Biochemist: What surface does the binder cover, and what are the sequences?

Structural biologist: It covers a mostly helical face and a short loop of the bacterial antitoxin YdaS/YdaT, where arginines lie among alanines and other nonpolar residues. The binder is an antibody Fv, with heavy chain (HC) and light chain (LC) each numbered sequentially.

Target: MNLRTYIDRQRGRAAALGRALEVAPVLISQWANNTRPIPAERCPTIEKATGGAVTCEELRPDVDWAYLRGSGAAANNETTGSEAAA

Starting Fv: VH: QVQLVQSGAEVKKPGASVKVSCKGSGYTSNGFFMHWVRQAPGQRLEWIGEIYSVTGRARYNQKFKGRVTLTVDISASTAYMELSSLRSEDTAVYYCARTDVPSPLEFIWGQGTLVTVSS VL: DVVMTQSPLSLPVTPGEPASISCRSSQSLVDYDGDNDLNWYLQKPGQSPQLLIYGADLRASGVPDRFSGSGSGTDFTLKISRVEAEDVGVYYCMQLFQLPPTFGQGTKVEIK

Predicted starting complex, target first:
């Protein structure tokens, strides 16, 4: 679900996300209202804090998350010595 | 359904330390806050601190600054509160209480652990 | 710290009659989303606190509809429409707006 919908479904969620991300709750509300772009590097932390209810793909659909997930996995799978070649 | 089971009652002498455990059952969330609260005989509930399970970062009531340490062992589904330099006024029932980030106002409480500090 | 003040501190009630408990905070509990960060708990003798109301006016799961919460800002009320014998215990309000979270003194409800 998108971040605004997530926050609106339960009381206190913006403040809890703020505590989890160590940012002011107002910044969470600004991200949810699209008045400030969500930093891509924050998206995995938000996804984890929401238990997967809000995904990186929903937070920043403009970012190639499939590539980022796959390139990290490929680097970690360099058990065949491909870590230097990847 | 999440359940919190705390370690058993403890009797300590002044100056000692106590470590209370709080084991969760049915943990299905990656991110939660574990709070610790105490209640001395005849007194109101008093918040000790909180720890965020993902980062292991804790915040403390300044009343306990320097004497309390909160930790979480995710793999064991267990949170710990250690209180050092015990005094007789630390005699209380100690509760763990969990909130999940998605349900942040709904506390789930452990059964409580009586800590008695006497000479 | 936010100071929470309950009244009355002792509330003898007749079974079947209504009860009302007041909680006042030293500052507003309204968060950025317009929600009141206030909970009500019942602590029965020998038990841990049991959540009744969260967000000032929302019943927790499994809580009977005879319990209701109201209020906003600094003044909050818990009402029990018809008190039952199982409702005896100490009722606490708790604010979650600011660290440290703080509790009221408690209101002891007992059958007279």
């Amino acid at each position: 679900m998108n971040l605004r919908t997530y926050i609106d479904r339960q009381r206190g969620r913006a403040a809890a996300l703020g505590r989890a991300l160590e940012v002011a709750p107002v910044l969470i509300s600004q991200w949810a209202n699209n008045t400030r772009p969500i930093p891509a590097e924050r998206c995995p932390t938000i996804e984890k804090a929401t238990g997967g209810a809000v995904t990186c793909e929903e937070l920043r659909p403009d970012v190639d998350w499939a590539y980022l997930r796959g390139s990290g996995a490929a680097a970690n799978n360099e058990t065949t010595g491909s870590e230097a070649a990847a | 359904q999440v359940q919190l089971v705390q370690s058993g009652a403890e009797v300590k002498k002044p100056g000692a330390s106590v470590k209370v455990s709080c084991k969760g059952s049915g943990y299905t969330s990656n991110g939660f806050f574990m709070h610790w609260v105490r209640q001395a005989p005849g007194q109101r509930l008093e918040w000790i601190g909180e720890i965020y399970s993902v980062t292991g970062r804790a915040r403390y009531n300044q009343k306990f600054k320097g004497r309390v340490t909160l930790t979480v062992d995710i793999s064991a589904s267990t949170a710990y509160m250690e209180l050092s330099s015990l005094r007789s006024e630390d005699t209380a029932v100690y509760y763990c209480a969990r909130t999940d980030v998605p349900s942040p106002l709904e506390f789930i409480w452990g059964q409580g652990t009586l800590v008695t500090v006497s000479s | 710290d936010v100071v929470m003040t309950q009244s009355p501190l002792s509330l003898p009630v007749t079974p079947g009659e209504p009860a009302s408990i007041s909680c006042r905070s030293s500052q507003s509990l309204v968060d950025y989303d317009g929600d009141n960060d206030l909970n009500w708990y019942l602590q029965k003798p020998g038990q841990s606190p049991q959540l009744l109301i969260y967000g000032a006016d929302l019943r927790a799961s499994g809580v009977p509809d005879r319990f209701s919460g109201s209020g906003s800002g600094t003044d909050f009320t818990l009402k029990i429409s018809r008190v039952e014998a199982e409702d005896v215990g100490v009722y606490y309000c708790m604010q979650l707006f600011q660290l440290p979270p703080t509790f009221g003194q408690g209101t002891k409800v007992e059958i007279k």

All structures and binding outcomes here are computed, and none comes from an assay.

Biochemist: With that starting Fv as the reference, what does HC Val101Tyr do?

Structural biologist: Predicted binding is greatly reduced. This CDR-H3 valine rests against target Ala16, Leu17 and Ala49. With tyrosine, no reliable binding arrangement emerges, so it is only an inference that the ring is too bulky for this nonpolar patch. Valine stays.

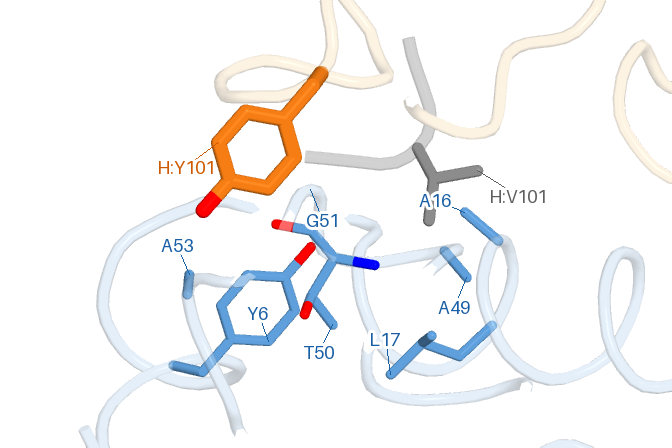
HC Val101Tyr is overlaid on the reference pose near target Ala16, Leu17 and Ala49, with the old side chain gray, the new one orange and target residues blue. Dashes in these pictures mark polar contacts in a single prediction; some don't hold up in repeat predictions, and the text doesn't count them.

Biochemist: What about HC Gly31Ser in CDR-H1?

Structural biologist: This candidate is predicted to bind more tightly and becomes the reference. Glycine has no lasting contact, whereas serine sits against target Ala49 and hydrogen-bonds to its backbone. A small polar anchor plausibly explains the gain. Elsewhere, LC Tyr32 picks up target Pro25, and HC Val101 loses target Leu17.

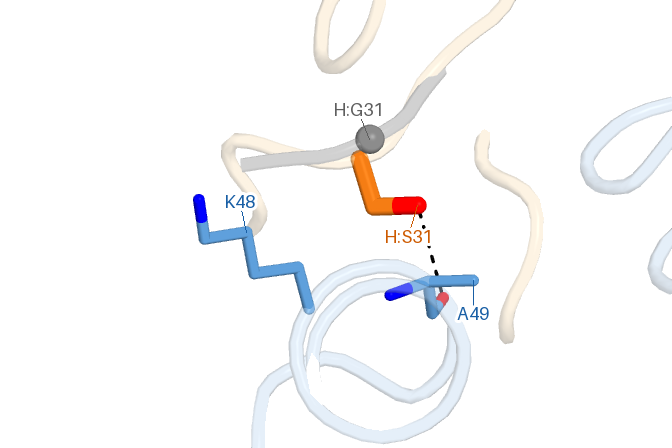
HC Gly31Ser is shown beside target Lys48 and Ala49.

Biochemist: How does HC Val101Leu fare?

Structural biologist: Predicted binding is essentially unchanged, so valine remains. Leucine keeps target Ala16 and Ala49 and also reaches Leu17. Among other shifts, LC Asp33 engages target Arg4 and Ser29, with no net benefit. The patch seems to accept a slightly larger aliphatic side chain without rewarding it.

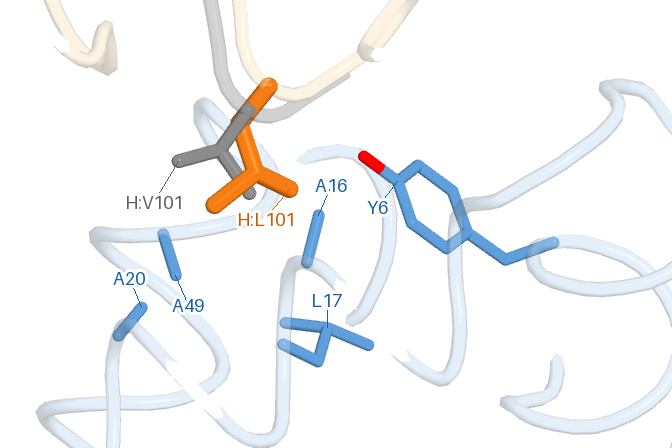
HC Val101Leu appears with target Ala16, Leu17 and Ala49.

Biochemist: And HC Phe33Arg together with LC Asp57Glu?

Structural biologist: The pair is predicted to bind far more weakly and is dropped. In the reference, HC Phe33 lies against target Arg19 and Ala20, while LC Asp57 in CDR-L2 forms a salt bridge with target Arg11. The candidate cannot be placed with confidence. The new arginine might repel Arg19, or the longer acid might fit Arg11 poorly, but the effects cannot be separated.

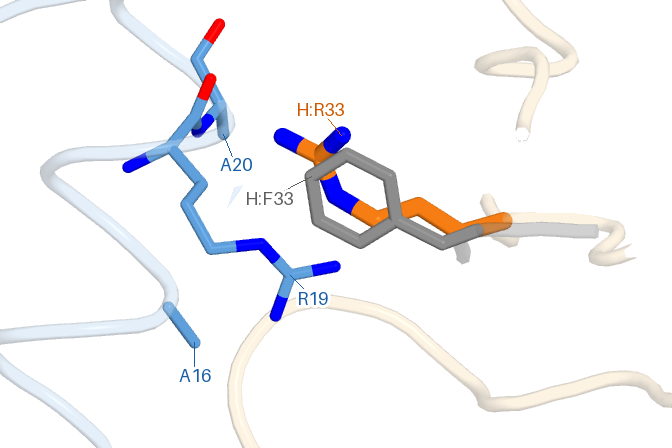
HC Phe33Arg is overlaid on the reference pose by target Ala16, Arg19 and Ala20.

Biochemist: What happens with HC Tyr52Lys and HC Pro102Trp?

Structural biologist: Predicted binding is sharply reduced, and the reference stands. In CDR-H2, tyrosine's contact with target Ala20 gives way to lysine against target Arg19. In CDR-H3, tryptophan keeps proline's backbone hydrogen bond to target Arg13 and its contact with Thr50, adding Tyr6 and Gly51. HC Val54 loses target Lys48. Positive charge near Arg19 or the loss of proline's rigidity could outweigh the added packing.

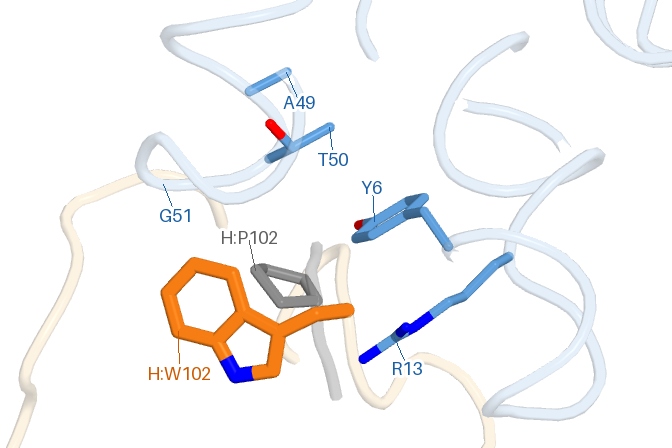
HC Pro102Trp is drawn with target Tyr6, Arg13, Thr50 and Gly51.

Biochemist: How about HC Thr99Gln with LC Pro101Phe?

Structural biologist: Predicted binding is improved, and both swaps enter the reference. Neither original residue holds a steady contact. The CDR-H3 glutamine now hydrogen-bonds to target Arg19, which the CDR-L3 phenylalanine only grazes. Glutamine's longer reach and amide oxygen suit an arginine partner, although neither swap can take the credit alone.

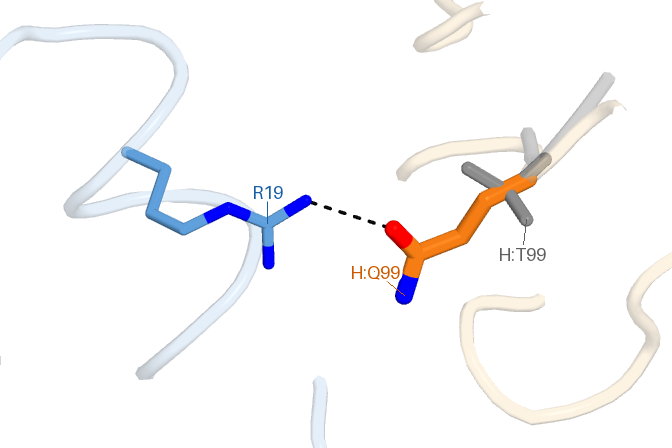
HC Thr99Gln is shown with target Arg19.

Biochemist: What comes of HC Ser31Tyr plus LC Tyr32Phe?

Structural biologist: This candidate is predicted to bind more weakly, so neither swap is kept. HC Tyr31 leans on target Lys48 and Ala49 but lacks serine's hydrogen bond to the backbone. In CDR-L1, phenylalanine meets target Val26 and Ser29 just as tyrosine does. That makes the missing bond the likelier cause, though it is not isolated.

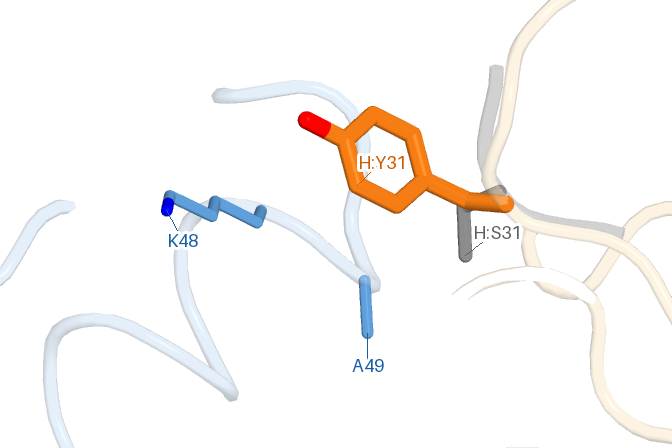
HC Ser31Tyr appears next to target Lys48 and Ala49.

Biochemist: And HC Phe33Asp with HC Arg59Trp?

Structural biologist: Predicted binding is reduced by a wide margin, leaving the reference as it is. There, HC Phe33 covers target Arg19 and Ala20, and HC Arg59 in CDR-H2 hydrogen-bonds to the Arg19 backbone despite their like charges. The candidate has no trustworthy pose. Aspartate might seem a good partner for arginine, but it presumably sacrifices the ring's packing, and tryptophan may bring its own cost.

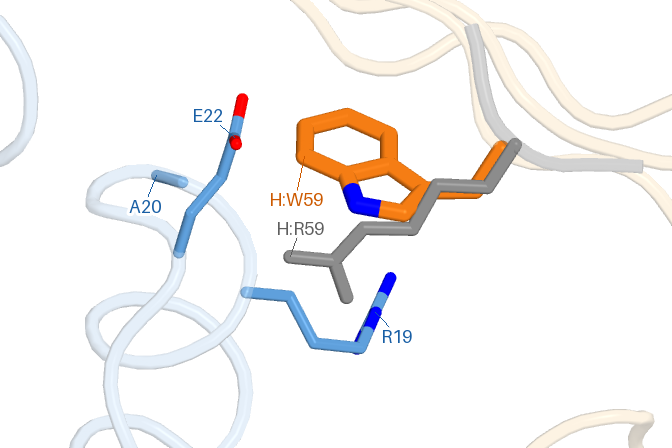
HC Arg59Trp is overlaid on the reference pose near target Arg19, Ala20 and Glu22.

Biochemist: What does HC Pro104His do?

Structural biologist: Predicted binding is reduced, so proline stays. This CDR-H3 proline nestles against target Gly12, Arg13 and Ala16, and histidine trades all that for a hydrogen bond to target Gln10. HC Leu105 also loses target Arg11, and HC Arg59 its bond to the target backbone. The new polar contact apparently cannot replace a compact fit.

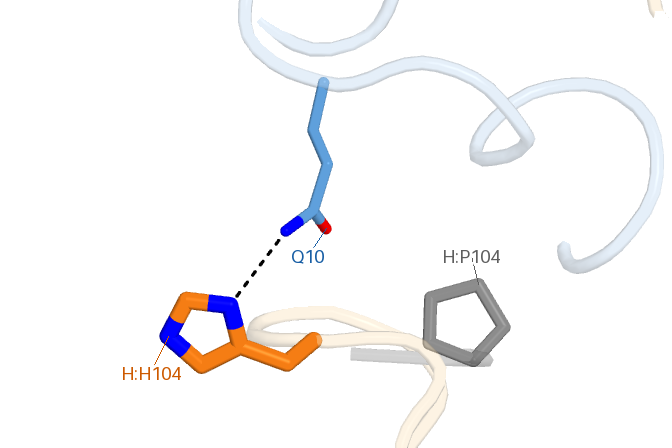
HC Pro104His is shown with target Gln10, the reference binder overlaid on the candidate's pose.

Biochemist: What about LC Asp33Glu and LC Asp37Leu, both in CDR-L1?

Structural biologist: The Fv is predicted to bind more tightly, and this becomes the reference. LC Asp33 only brushes target Ile7 and Ala14. Glutamate packs against both, forms a salt bridge with target Arg4 and hydrogen-bonds to target Ser29, though it nears the target's negative Asp8. LC Leu37 lightly touches target Gly12 and Ala15, where aspartate has no stable contact. HC Leu105 and LC Asp35 also engage Gly12. Glutamate's reach and the removal of a nearby charge may both contribute.

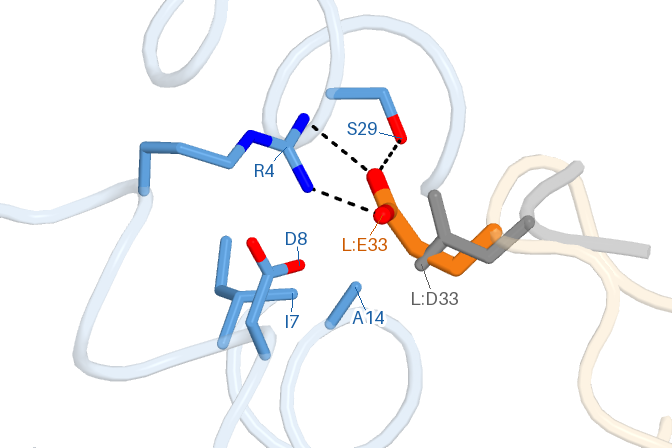
LC Asp33Glu is drawn among target Arg4, Ile7, Asp8, Ala14 and Ser29.

Biochemist: How do HC Ser31Trp and HC Arg59Tyr fare together?

Structural biologist: Weaker binding is predicted, and both are set aside. Tryptophan lies against target Lys48 and Ala49 without serine's hydrogen bond. HC Tyr59 gains a hydrogen bond to target Glu22, which the arginine only skims. Once again a ring replacing HC Ser31 accompanies a loss, suggesting that the bond to the backbone matters, though each case includes another swap.

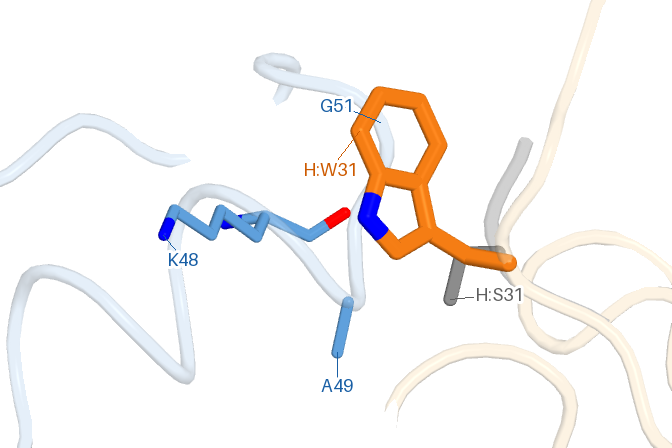
HC Ser31Trp appears with target Lys48, Ala49 and Gly51.

Biochemist: And LC Tyr32Leu alone?

Structural biologist: It leaves predicted binding about the same, so tyrosine is retained. Leucine keeps the contact with target Val26 and adds Pro25, while LC Glu33 loses its hydrogen bond to target Ser29. Nonpolar packing here does not appear to require a ring.

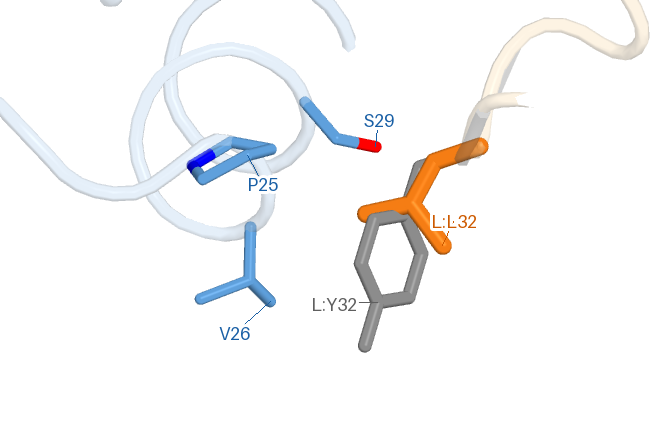
LC Tyr32Leu is shown beside target Pro25, Val26 and Ser29.

Biochemist: What follows from HC Tyr52Arg with HC Val54Ile?

Structural biologist: Predicted binding is effectively unchanged, and the reference holds. Arginine takes over tyrosine's contact with target Ala20, and isoleucine takes over valine's with target Lys48. Since arginine is tolerated here, positive charge alone is an unlikely explanation for the earlier result with HC Lys52.

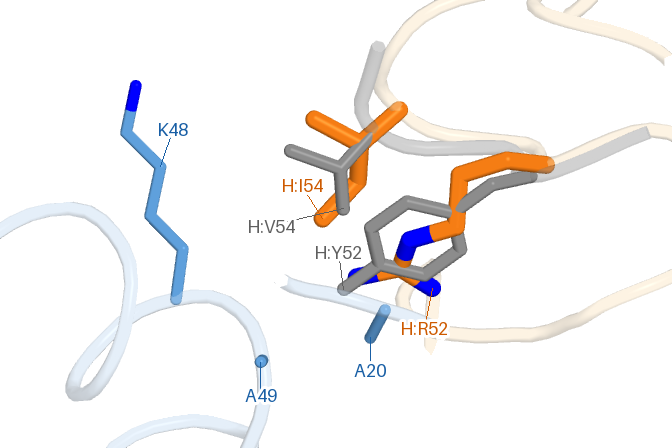
HC Tyr52Arg and HC Val54Ile are drawn with target Ala20, Lys48 and Ala49.

Biochemist: What about LC Tyr32Trp with LC Phe101Tyr?

Structural biologist: There is no appreciable change in predicted binding, and neither swap carries forward. Tryptophan meets target Val26 as tyrosine does. LC Tyr101 turns a glancing contact with target Arg19 into a hydrogen bond, but HC Arg59 also moves against Arg19, and their like charges may offset the gain.

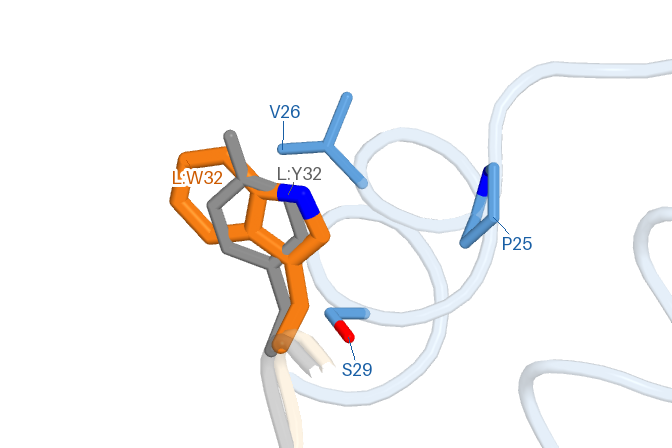
LC Tyr32Trp appears near target Pro25, Val26 and Ser29.

Biochemist: And HC Phe33Gln with HC Gln99Trp?

Structural biologist: This candidate is predicted to bind much more weakly and is not kept. HC Gln33 scarcely reaches target Arg19 and Ala20, which phenylalanine covers. HC Trp99 presses on target Ala16 and Arg19 but gives up glutamine's hydrogen bond. HC Val101 gains packing, yet HC Ser31 loses its hold on target Ala49. The pair seems to unsettle neighboring contacts as well as its own.

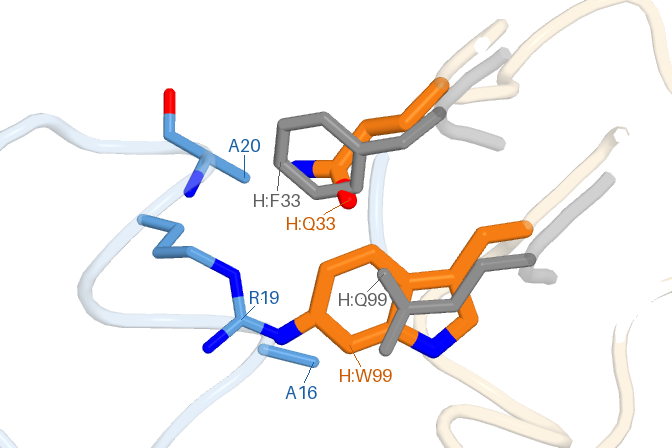
HC Phe33Gln and HC Gln99Trp are shown with target Ala16, Arg19 and Ala20.

Biochemist: Which design ranks best overall?

Structural biologist: The one carrying HC Gly31Ser and Thr99Gln with LC Asp33Glu, Asp37Leu and Pro101Phe. It is predicted to bind far more tightly than the starting Fv, with a confidently modelled interface.

Its sequence is: VH: QVQLVQSGAEVKKPGASVKVSCKGSGYTSNSFFMHWVRQAPGQRLEWIGEIYSVTGRARYNQKFKGRVTLTVDISASTAYMELSSLRSEDTAVYYCARQDVPSPLEFIWGQGTLVTVSS VL: DVVMTQSPLSLPVTPGEPASISCRSSQSLVDYEGDNLLNWYLQKPGQSPQLLIYGADLRASGVPDRFSGSGSGTDFTLKISRVEAEDVGVYYCMQLFQLPFTFGQGTKVEIK

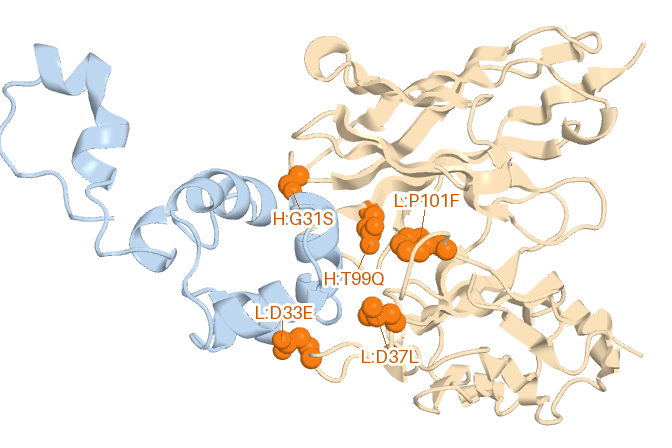
The whole final complex shows the target in pale blue, the binder in pale orange and side chains that differ from the start as orange spheres.

Biochemist: So what does this target want from a binder?

Structural biologist: The predictions favor surrounding its arginines with both polar partners and packing. Target Arg19 takes an acid at HC Glu50, an amide at HC Gln99 and a ring at HC Phe33. Target Arg11 pairs with LC Asp57 and the LC Gly55 backbone, flanked by LC Asp35, LC Leu58 and HC Leu105. Target Arg4 suits the long acid LC Glu33, while target Glu22 pairs with HC Arg57.

They also favor compact residues against the target's alanines and backbone: serine at HC 31, valine or leucine at HC 101, and proline at HC 104 and possibly HC 102. LC 32 accepts varied hydrophobic side chains. They argue against tyrosine at HC 101 and histidine at HC 104 and, from paired swaps only, against rings at HC 31 or polar replacements for HC Phe33. Added contacts tend not to improve predicted binding when they displace an existing close fit.